The target was a DUF7736 domain-containing protein from Bacillota, possibly a single domain of it.

Target sequence: MTPREAIAKTESLWYEGKSPQEIVEFQLYEDRQCMPLELYQEAVVKVLGRPVFTHEYKEPEKLIAEYEAVMAADGSQSKQGHEMA

Starting nanobody, numbered sequentially along the chain: EVQLVESGGGVVQPGGSLRLSCAASGFTIRYYKMYWYRQAAGIERELIASISRSGSTDYVDSVKGRFTISRDNSENTMYLQMNSLRAEDTGLYYCARAKSGLQLFGEPLGDDDYYWGQGTLVTVSS

In silico complex, binder last:
């Protein structure tokens, strides 16, 4: 999304009331931050079950692979059709 | 080491077509937003197209309907299909990746925020 769209998205408070998984499902696949960074980081830590350092967010390949593995193991989250191939 | 190598530039008549390639190494393009920029002589680089990690595309108005950005994740390569070329499309075409895989909301990227290829020259002349 564009910088202008990201500001508008953040101001809509779309992330309020969402589960950690719902937050990660949206923001992890967006290349532009569109929510408070600290709230995003908190959600990622909860979903992955481990500390996640700032530099890991800048190189998202491992985070996406871990998230997809967690979701596949859970069996209840159907994001297999996401365009990642 | 992050490297980007453009190819496919050349001389073409107005109304012609070219397909540019951007071969990436040192990272997996599937996970990053990728950009095409161009630079005409004496002008600043211009963003012309982008493809997000989710596959969403965006174009500047001057190329909409004529240019198509795409990628092949199995070959780690991005493409720019350019149709209905015009003299104004003449310039040096660069592919780019933002250095950070997470961009701050509201903050525009400057030239120092990208990894750049060397560029491939496109000349549209009659």
């Amino acid at each position: 999304m564009t910088p202008r769209e990201a500001i508008a998205k953040t101001e809509s408070l779309w992330y309020e009331g969402k589960s950690p998984q719902e937050i990660v499902e949206f923001q992890l696949y967006e290349d532009r931050q569109c929510m408070p960074l600290e709230l995003y980081q908190e959600a990622v830590v909860k979903v992955l079950g481990r500390p996640v350092f700032t530099h890991e967010y800048k190189e998202p390949e491992k985070l996406i692979a871990e998230y997809e593995a967690v979701m596949a193991a859970d069996g209840s989250q159907s994001k297999q059709g996401h365009e990642m191939a | 080491e992050v490297q980007l190598v453009e190819s496919g530039g050349g001389v073409v008549q107005p109304g012609g077509s070219l397909r540019l390639s951007c071969a990436a190494s040192g990272f997996t393009i599937r996970y990053y937003k990728m950009y095409w920029y161009r630079q005409a002589a004496g002008i600043e680089r211009e963003l012309i197209a982008s493809i997000s990690r989710s596959g969403s595309t965006d174009y500047v108005d001057s190329v909409k309907g004529r240019f198509t950005i795409s990628r092949d994740n199995s070959e780690n390569t991005m493409y720019l299909q350019m149709n209905s070329l015009r003299a104004e499309d003449t310039g040096l075409y660069y592919c780019a990746r933002a250095k950070s895989g997470l961009q701050l909301f509201g903050e525009p990227l400057g030239d120092d925020d990208y990894y750049w290829g060397q560029g491939t020259l496109v000349t549209v002349s009659s």

All structures and effects on binding described here were computed, not measured.

## Round 1: L102V

L102V shortened a binder CDR3 leucine that packed against target Gln33 and Tyr57. The mutation was predicted to disfavor complex formation, so the starting design remained the baseline. The variant could not be placed reliably on the target, but valine probably reached less of the surface that leucine had covered.

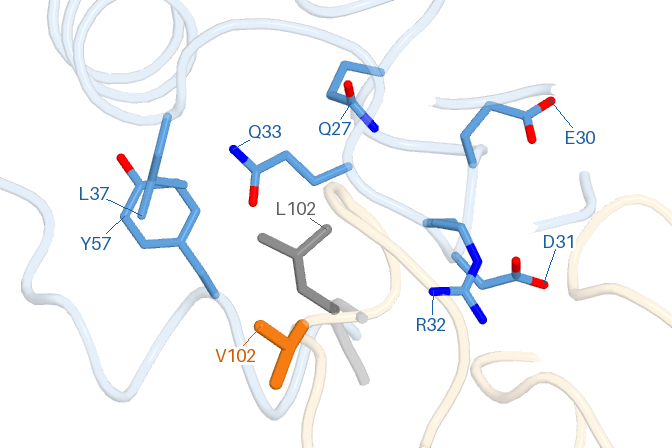
L102V overlaid on the baseline pose near target Gln33 and Tyr57, with the old side chain gray, the new one orange and target residues blue. The close-ups each come from a single predicted structure, whose polar contacts are dashed; a bond that most other predictions lack is treated as absent in the text.

## Round 2: Q103L

Binder Gln103, in CDR3, formed backbone-to-backbone hydrogen bonds with target Asp31 and Gln33, and both packed against and hydrogen-bonded to Arg32. Introducing Q103L lowered the binder's predicted affinity, and glutamine stayed. No trustworthy pose emerged. Leucine has no polar group, which may have made it a poorer neighbor for the charged arginine.

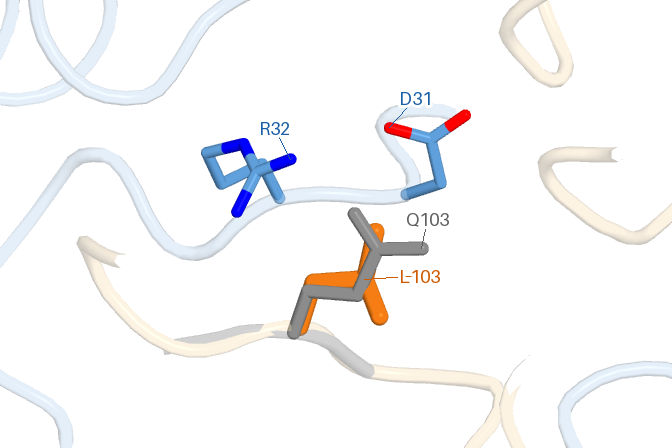
Q103L beside target Asp31 and Arg32.

## Round 3: Y31R

Y31R replaced a CDR1 tyrosine that lay against target Glu61 and Ile64. As a result, computed affinity was lost, and the mutation was dropped. The new contacts were uncertain. Although arginine can pair with glutamate, a flat aromatic ring probably suited the hydrophobic Ile64 better.

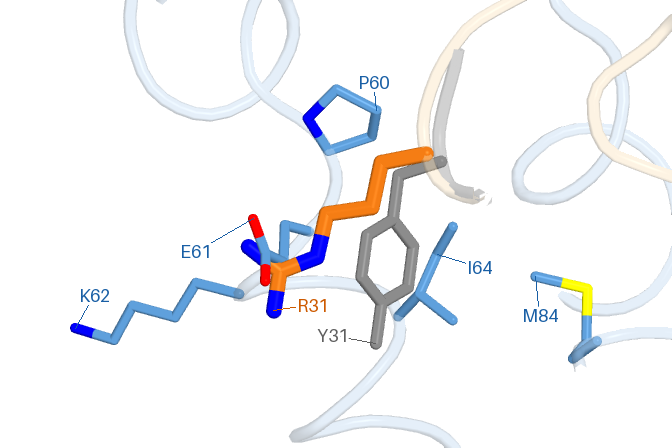
Y31R overlaid on the baseline pose near target Pro60, Glu61 and Ile64.

## Round 4: Q103T

Q103T put a shorter polar residue at the CDR3 position touching target Asp31, Arg32 and Gln33. On this prediction, it would make binding weaker, so the baseline held. The model gave no dependable arrangement of the complex. Polarity alone was apparently insufficient, and glutamine's length or flexibility may also have mattered.

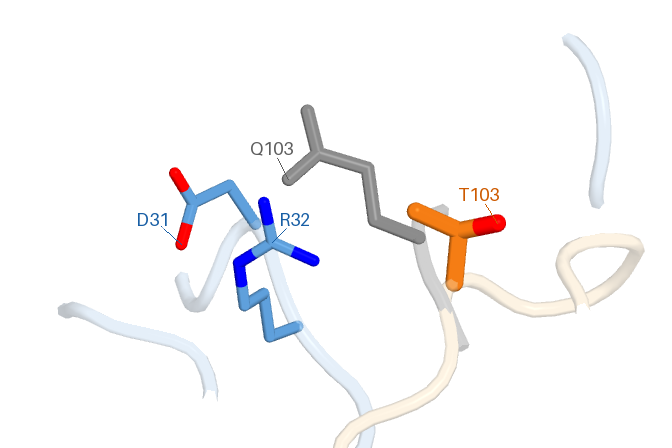
Q103T with target Asp31 and Arg32.

## Round 5: L104W

L104W enlarged a CDR3 leucine that rested on target Gln33. The computed verdict was reduced binding, and leucine was retained. Tryptophan's placement was unresolved, though its rigid double ring may have been hard to accommodate there.

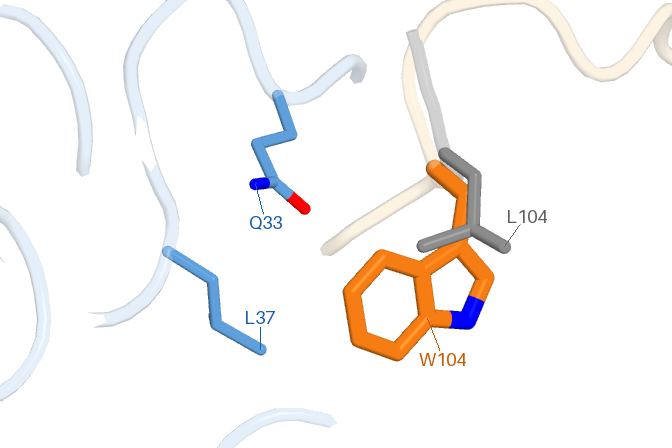
L104W near target Gln33 and Leu37.

## Round 6: F105A

F105A removed a CDR3 aromatic ring that packed against target Ala6, Gln33 and Cys34. In the model, it favored complex formation, and the variant became the baseline.

Ala105 only grazed target Pro3, Ala6, Ile7, Arg32 and Gln33, so its contacts did not explain the gain. Perhaps the ring had crowded this spot and kept the loop from settling. A side chain can touch the target without helping.

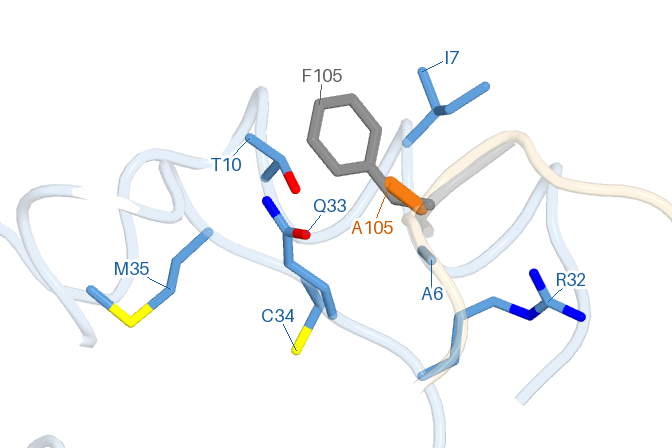
F105A among target Ala6, Arg32, Gln33 and Cys34.

## Round 7: G106Y

Binder Gly106, in CDR3, made only glancing contact with target Pro3, Ile7 and Arg32. Introducing G106Y lowered the modelled affinity, and glycine was kept. With no credible pose, the cause stayed open: the loop may have lacked room for a ring or needed glycine's backbone freedom.

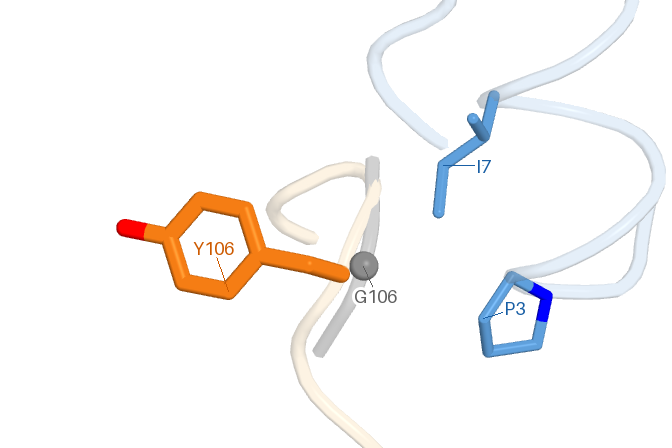
G106Y next to target Pro3 and Ile7.

## Round 8: P108E

P108E exchanged a CDR3 proline that just brushed target Pro3 for a flexible, acidic residue. Predicted affinity was gained as a result, and P108E joined F105A in the baseline.

Glu108 touched Pro3 just as lightly, and the new interactions arose elsewhere. The backbones of binder Lys33 and Arg53 hydrogen-bonded to target Asp31, and Arg53 also formed a salt bridge with it. Releasing proline's constraint may have let the nanobody seat itself better around that aspartate.

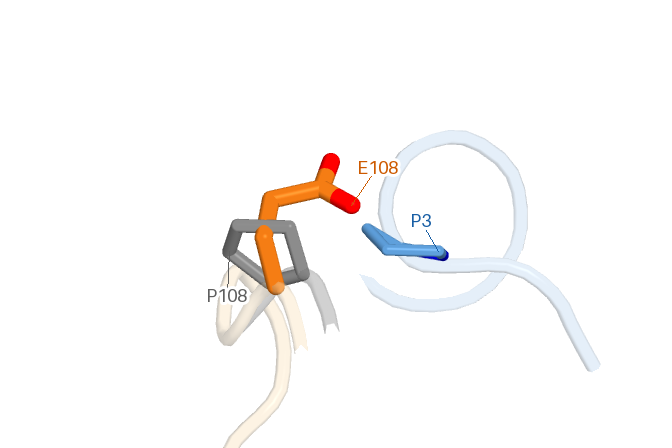
P108E beside target Pro3.

## Round 9: A105P

A105P stiffened CDR3 at an alanine whose backbone now hydrogen-bonded to target Arg32. On this prediction, binding would be about the same, so Ala105 stayed. Pro105 preserved the bond and added packing against target Gln33, suggesting that the position tolerated another compact residue but drew little benefit from the extra contact.

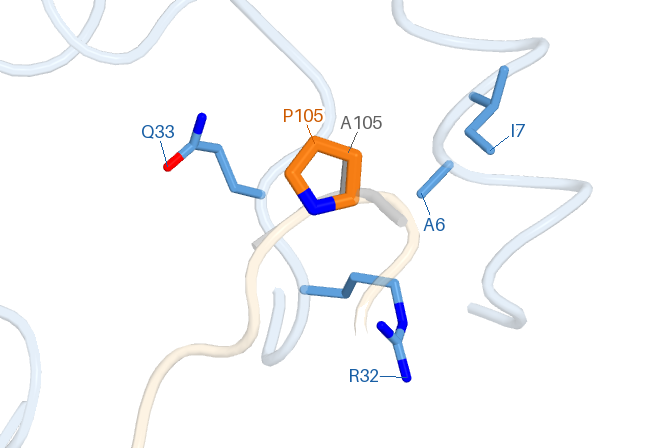
A105P near target Ala6, Arg32 and Gln33.

## Round 10: T28A and E107D

T28A removed a hydroxyl from a CDR1 residue that lightly touched target Glu61. E107D shortened a CDR3 residue whose backbone hydrogen-bonded to target Arg32. The verdict on the pair was reduced predicted binding, and neither was kept. Both contacts persisted, leaving no clear explanation and no way to assign the loss to one mutation.

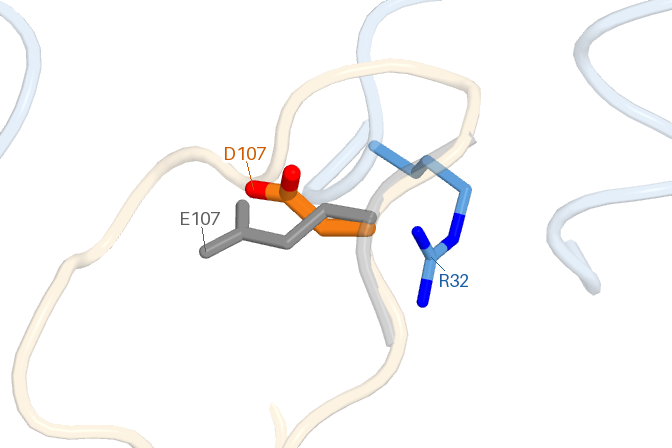
E107D with target Arg32.

## Round 11: Y32K and S52F

Y32K replaced a CDR1 ring that lay on target Pro60, while S52F enlarged a CDR2 serine in faint contact with target Asp31. Together they were predicted to strongly disfavor complex formation, and both were discarded.

The variant had no reliable binding pose. Losing the aromatic contact with proline could have hurt, as could pushing a hydrophobic ring toward aspartate, but the two effects were not separated.

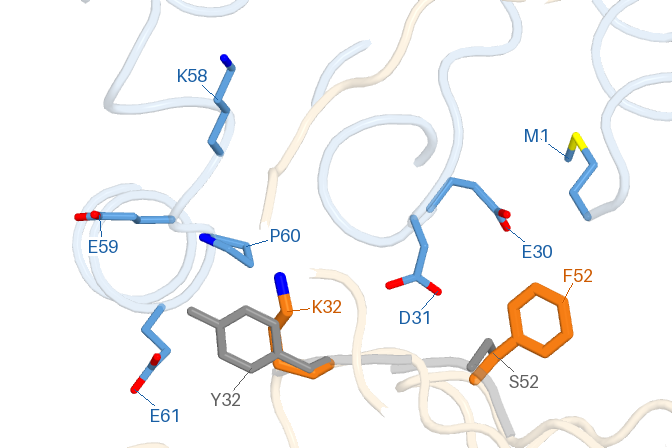
Y32K and S52F overlaid on the baseline pose near target Asp31 and Pro60.

## Round 12: L102P

In this baseline, binder Leu102 packed against target Arg32, Gln33 and Tyr57. Introducing L102P sharply lowered the expected affinity, and the baseline stood. The new contacts could not be established. Proline offers less reach than leucine and restricts the backbone, so it may also have disturbed the hydrogen bonds of its CDR3 neighbors, Gly101 and Gln103.

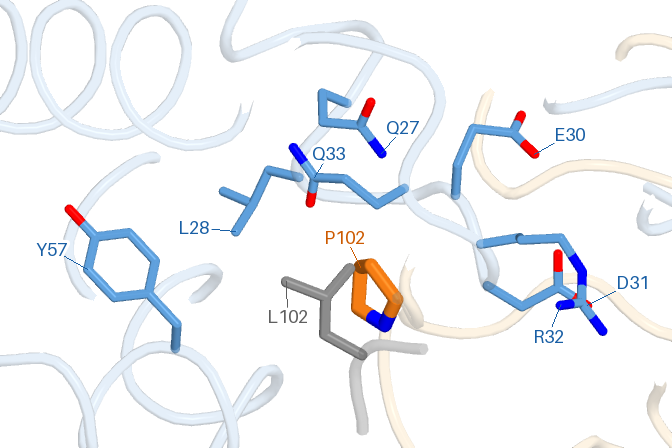
L102P among target Arg32, Gln33 and Tyr57.

## Round 13: G101Q

G101Q added a side chain to a CDR3 glycine whose backbone hydrogen-bonded to that of target Lys58. Much of the computed affinity was lost as a result, so Gly101 remained. The complex could not be modelled with confidence. A close approach between the two backbones plausibly depended on glycine's small size or the unusual angles it can adopt.

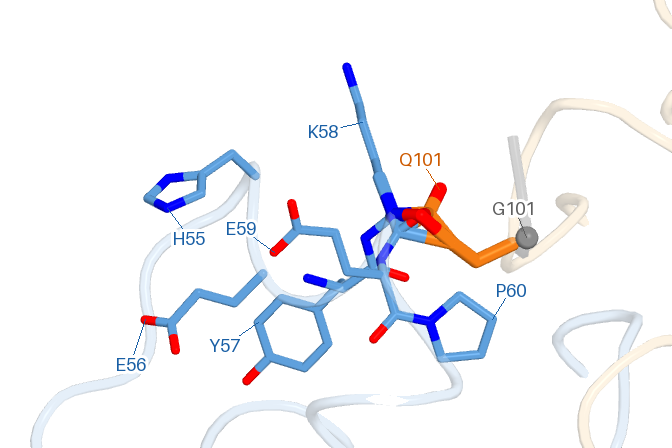
G101Q near target Tyr57, Lys58 and Pro60.

## Round 14: K33N and L102Q

K33N removed the charge from a CDR1 lysine that packed against target Asp31 and bonded to it through the backbone. L102Q put a polar amide in place of the CDR3 leucine touching target Arg32, Gln33 and Tyr57. On this prediction, the pair would make binding far weaker, and it was rejected.

Binder Asn33 still touched and hydrogen-bonded to Asp31, while Gln102 kept its packing on Gln33 and Tyr57 but not Arg32. Binder Arg53 lost its salt bridge and backbone bond to Asp31, and binder Asp58 came near the like-charged target Glu5. These changes probably outweighed new contacts from binder Ala105 to target Ala6 and Gln33, though neither mutation could be blamed alone.

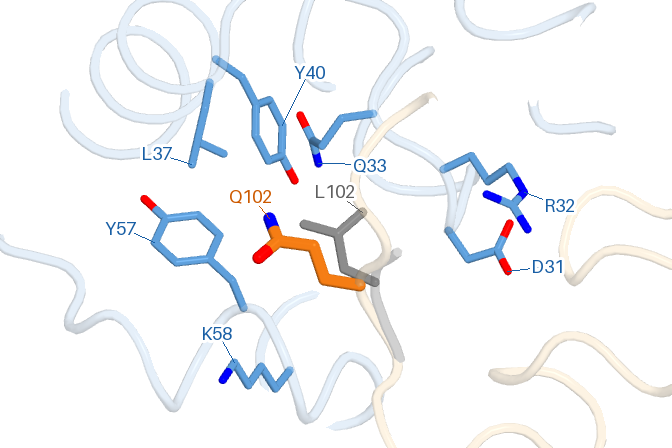
L102Q with target Arg32, Gln33 and Tyr57.

## Round 15: Y32F and Q103I

Y32F took the hydroxyl off the CDR1 ring on target Pro60. Q103I placed a branched hydrophobic residue where CDR3 packed on target Arg32 and paired with the backbone of Asp31 and Gln33. The modelled verdict was reduced binding, and neither was carried forward.

Both positions kept those contacts. Phe32 also touched target Glu61, Ile103 packed on Asp31, and binder Tyr35 gained a hydrogen bond to Asp31. However, that aspartate lost its backbone bonds from binder Lys33 and Arg53 and its salt bridge with Arg53, which may have cost more. The result fit the earlier losses at position 103, although Y32F could have contributed.

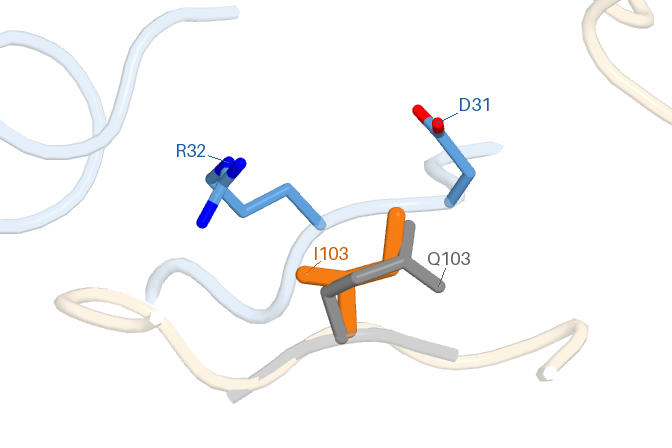
Q103I beside target Asp31 and Arg32.

## Round 16: S54R and L102W

S54R lengthened a CDR2 serine that scarcely reached target Tyr29, and L102W enlarged the CDR3 leucine on target Arg32, Gln33 and Tyr57. The pair was predicted to favor complex formation, and both entered the baseline.

Arg54 formed a salt bridge with target Glu30, hydrogen-bonded to the backbone of Phe26, and packed along Phe26, Tyr29 and Glu30. Trp102 retained leucine's partners, added target Gln27, Asp31, Leu37 and Tyr40, and hydrogen-bonded to the Glu30 backbone. Binder Ala105 also gained packing and a backbone bond with target Gln33.

Arginine plausibly complemented an acidic patch, while tryptophan filled space that leucine had only partly occupied. Neither was tested alone, so the credit belonged to the pair.

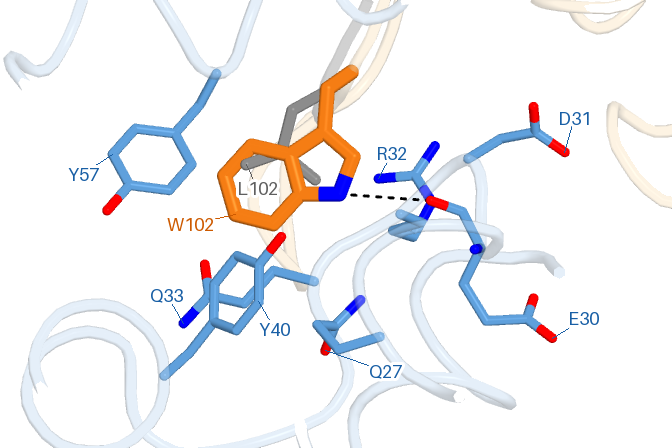
L102W among target Gln27, Glu30, Gln33, Tyr40 and Tyr57.

## Round 17: A105S

Binder Ala105 now rested on target Gln33 and hydrogen-bonded through its backbone to Arg32 and Gln33. Introducing A105S kept the predicted affinity about level, and the baseline did not change. Ser105 made the same contacts, suggesting that its hydroxyl added little where the backbone did most of the work.

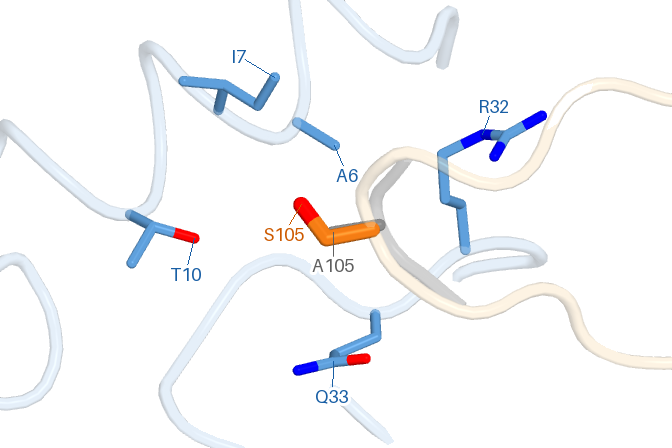
A105S near target Ala6, Arg32 and Gln33.

## What the predictions favored

The best-ranked variant carried S54R, L102W, F105A and P108E. Its predicted binding was far better than that of the starting design, and its interface was modelled with moderate confidence.

Final sequence: EVQLVESGGGVVQPGGSLRLSCAASGFTIRYYKMYWYRQAAGIERELIASISRRGSTDYVDSVKGRFTISRDNSENTMYLQMNSLRAEDTGLYYCARAKSGWQLAGEELGDDDYYWGQGTLVTVSS

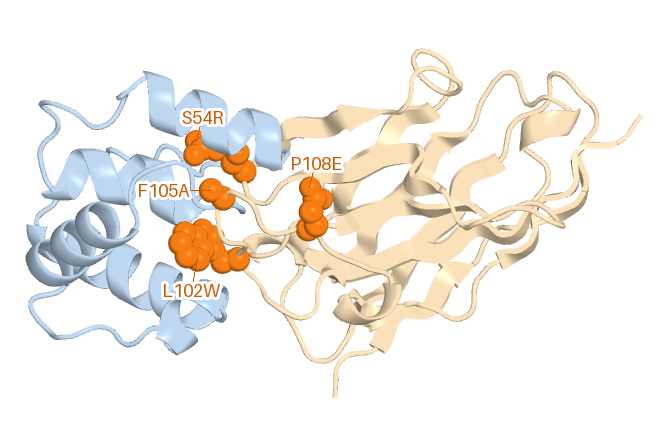
The final complex, with the target pale blue, the binder pale orange and the side chains that differ from the start as orange spheres.

The predictions favored a CDR3 lying closely along target residues 31 to 33 and reaching Tyr57 and Lys58. That meant glycine at binder position 101 for backbone pairing, a large hydrophobic side chain at 102 (tryptophan in the best variant), glutamine at 103 and leucine rather than tryptophan at 104. A compact residue suited 105, glycine suited 106, and glutamate outranked proline at 108.

Around this loop, the favored design met target acids with basic residues: binder Lys33 and Arg53 at Asp31, Arg54 at Glu30, and Arg30 at Glu68. The binder's aromatic Tyr31 and Tyr32 covered the helical target surface at Pro60, Glu61 and Ile64.

The predictions argued against shrinking position 102, replacing Gly101 or Gln103, placing bulky rings at 104 to 106, or trading the CDR1 aromatics for charged residues. They also disfavored the variants that lost the Arg53 salt bridge to target Asp31, even when packing grew elsewhere.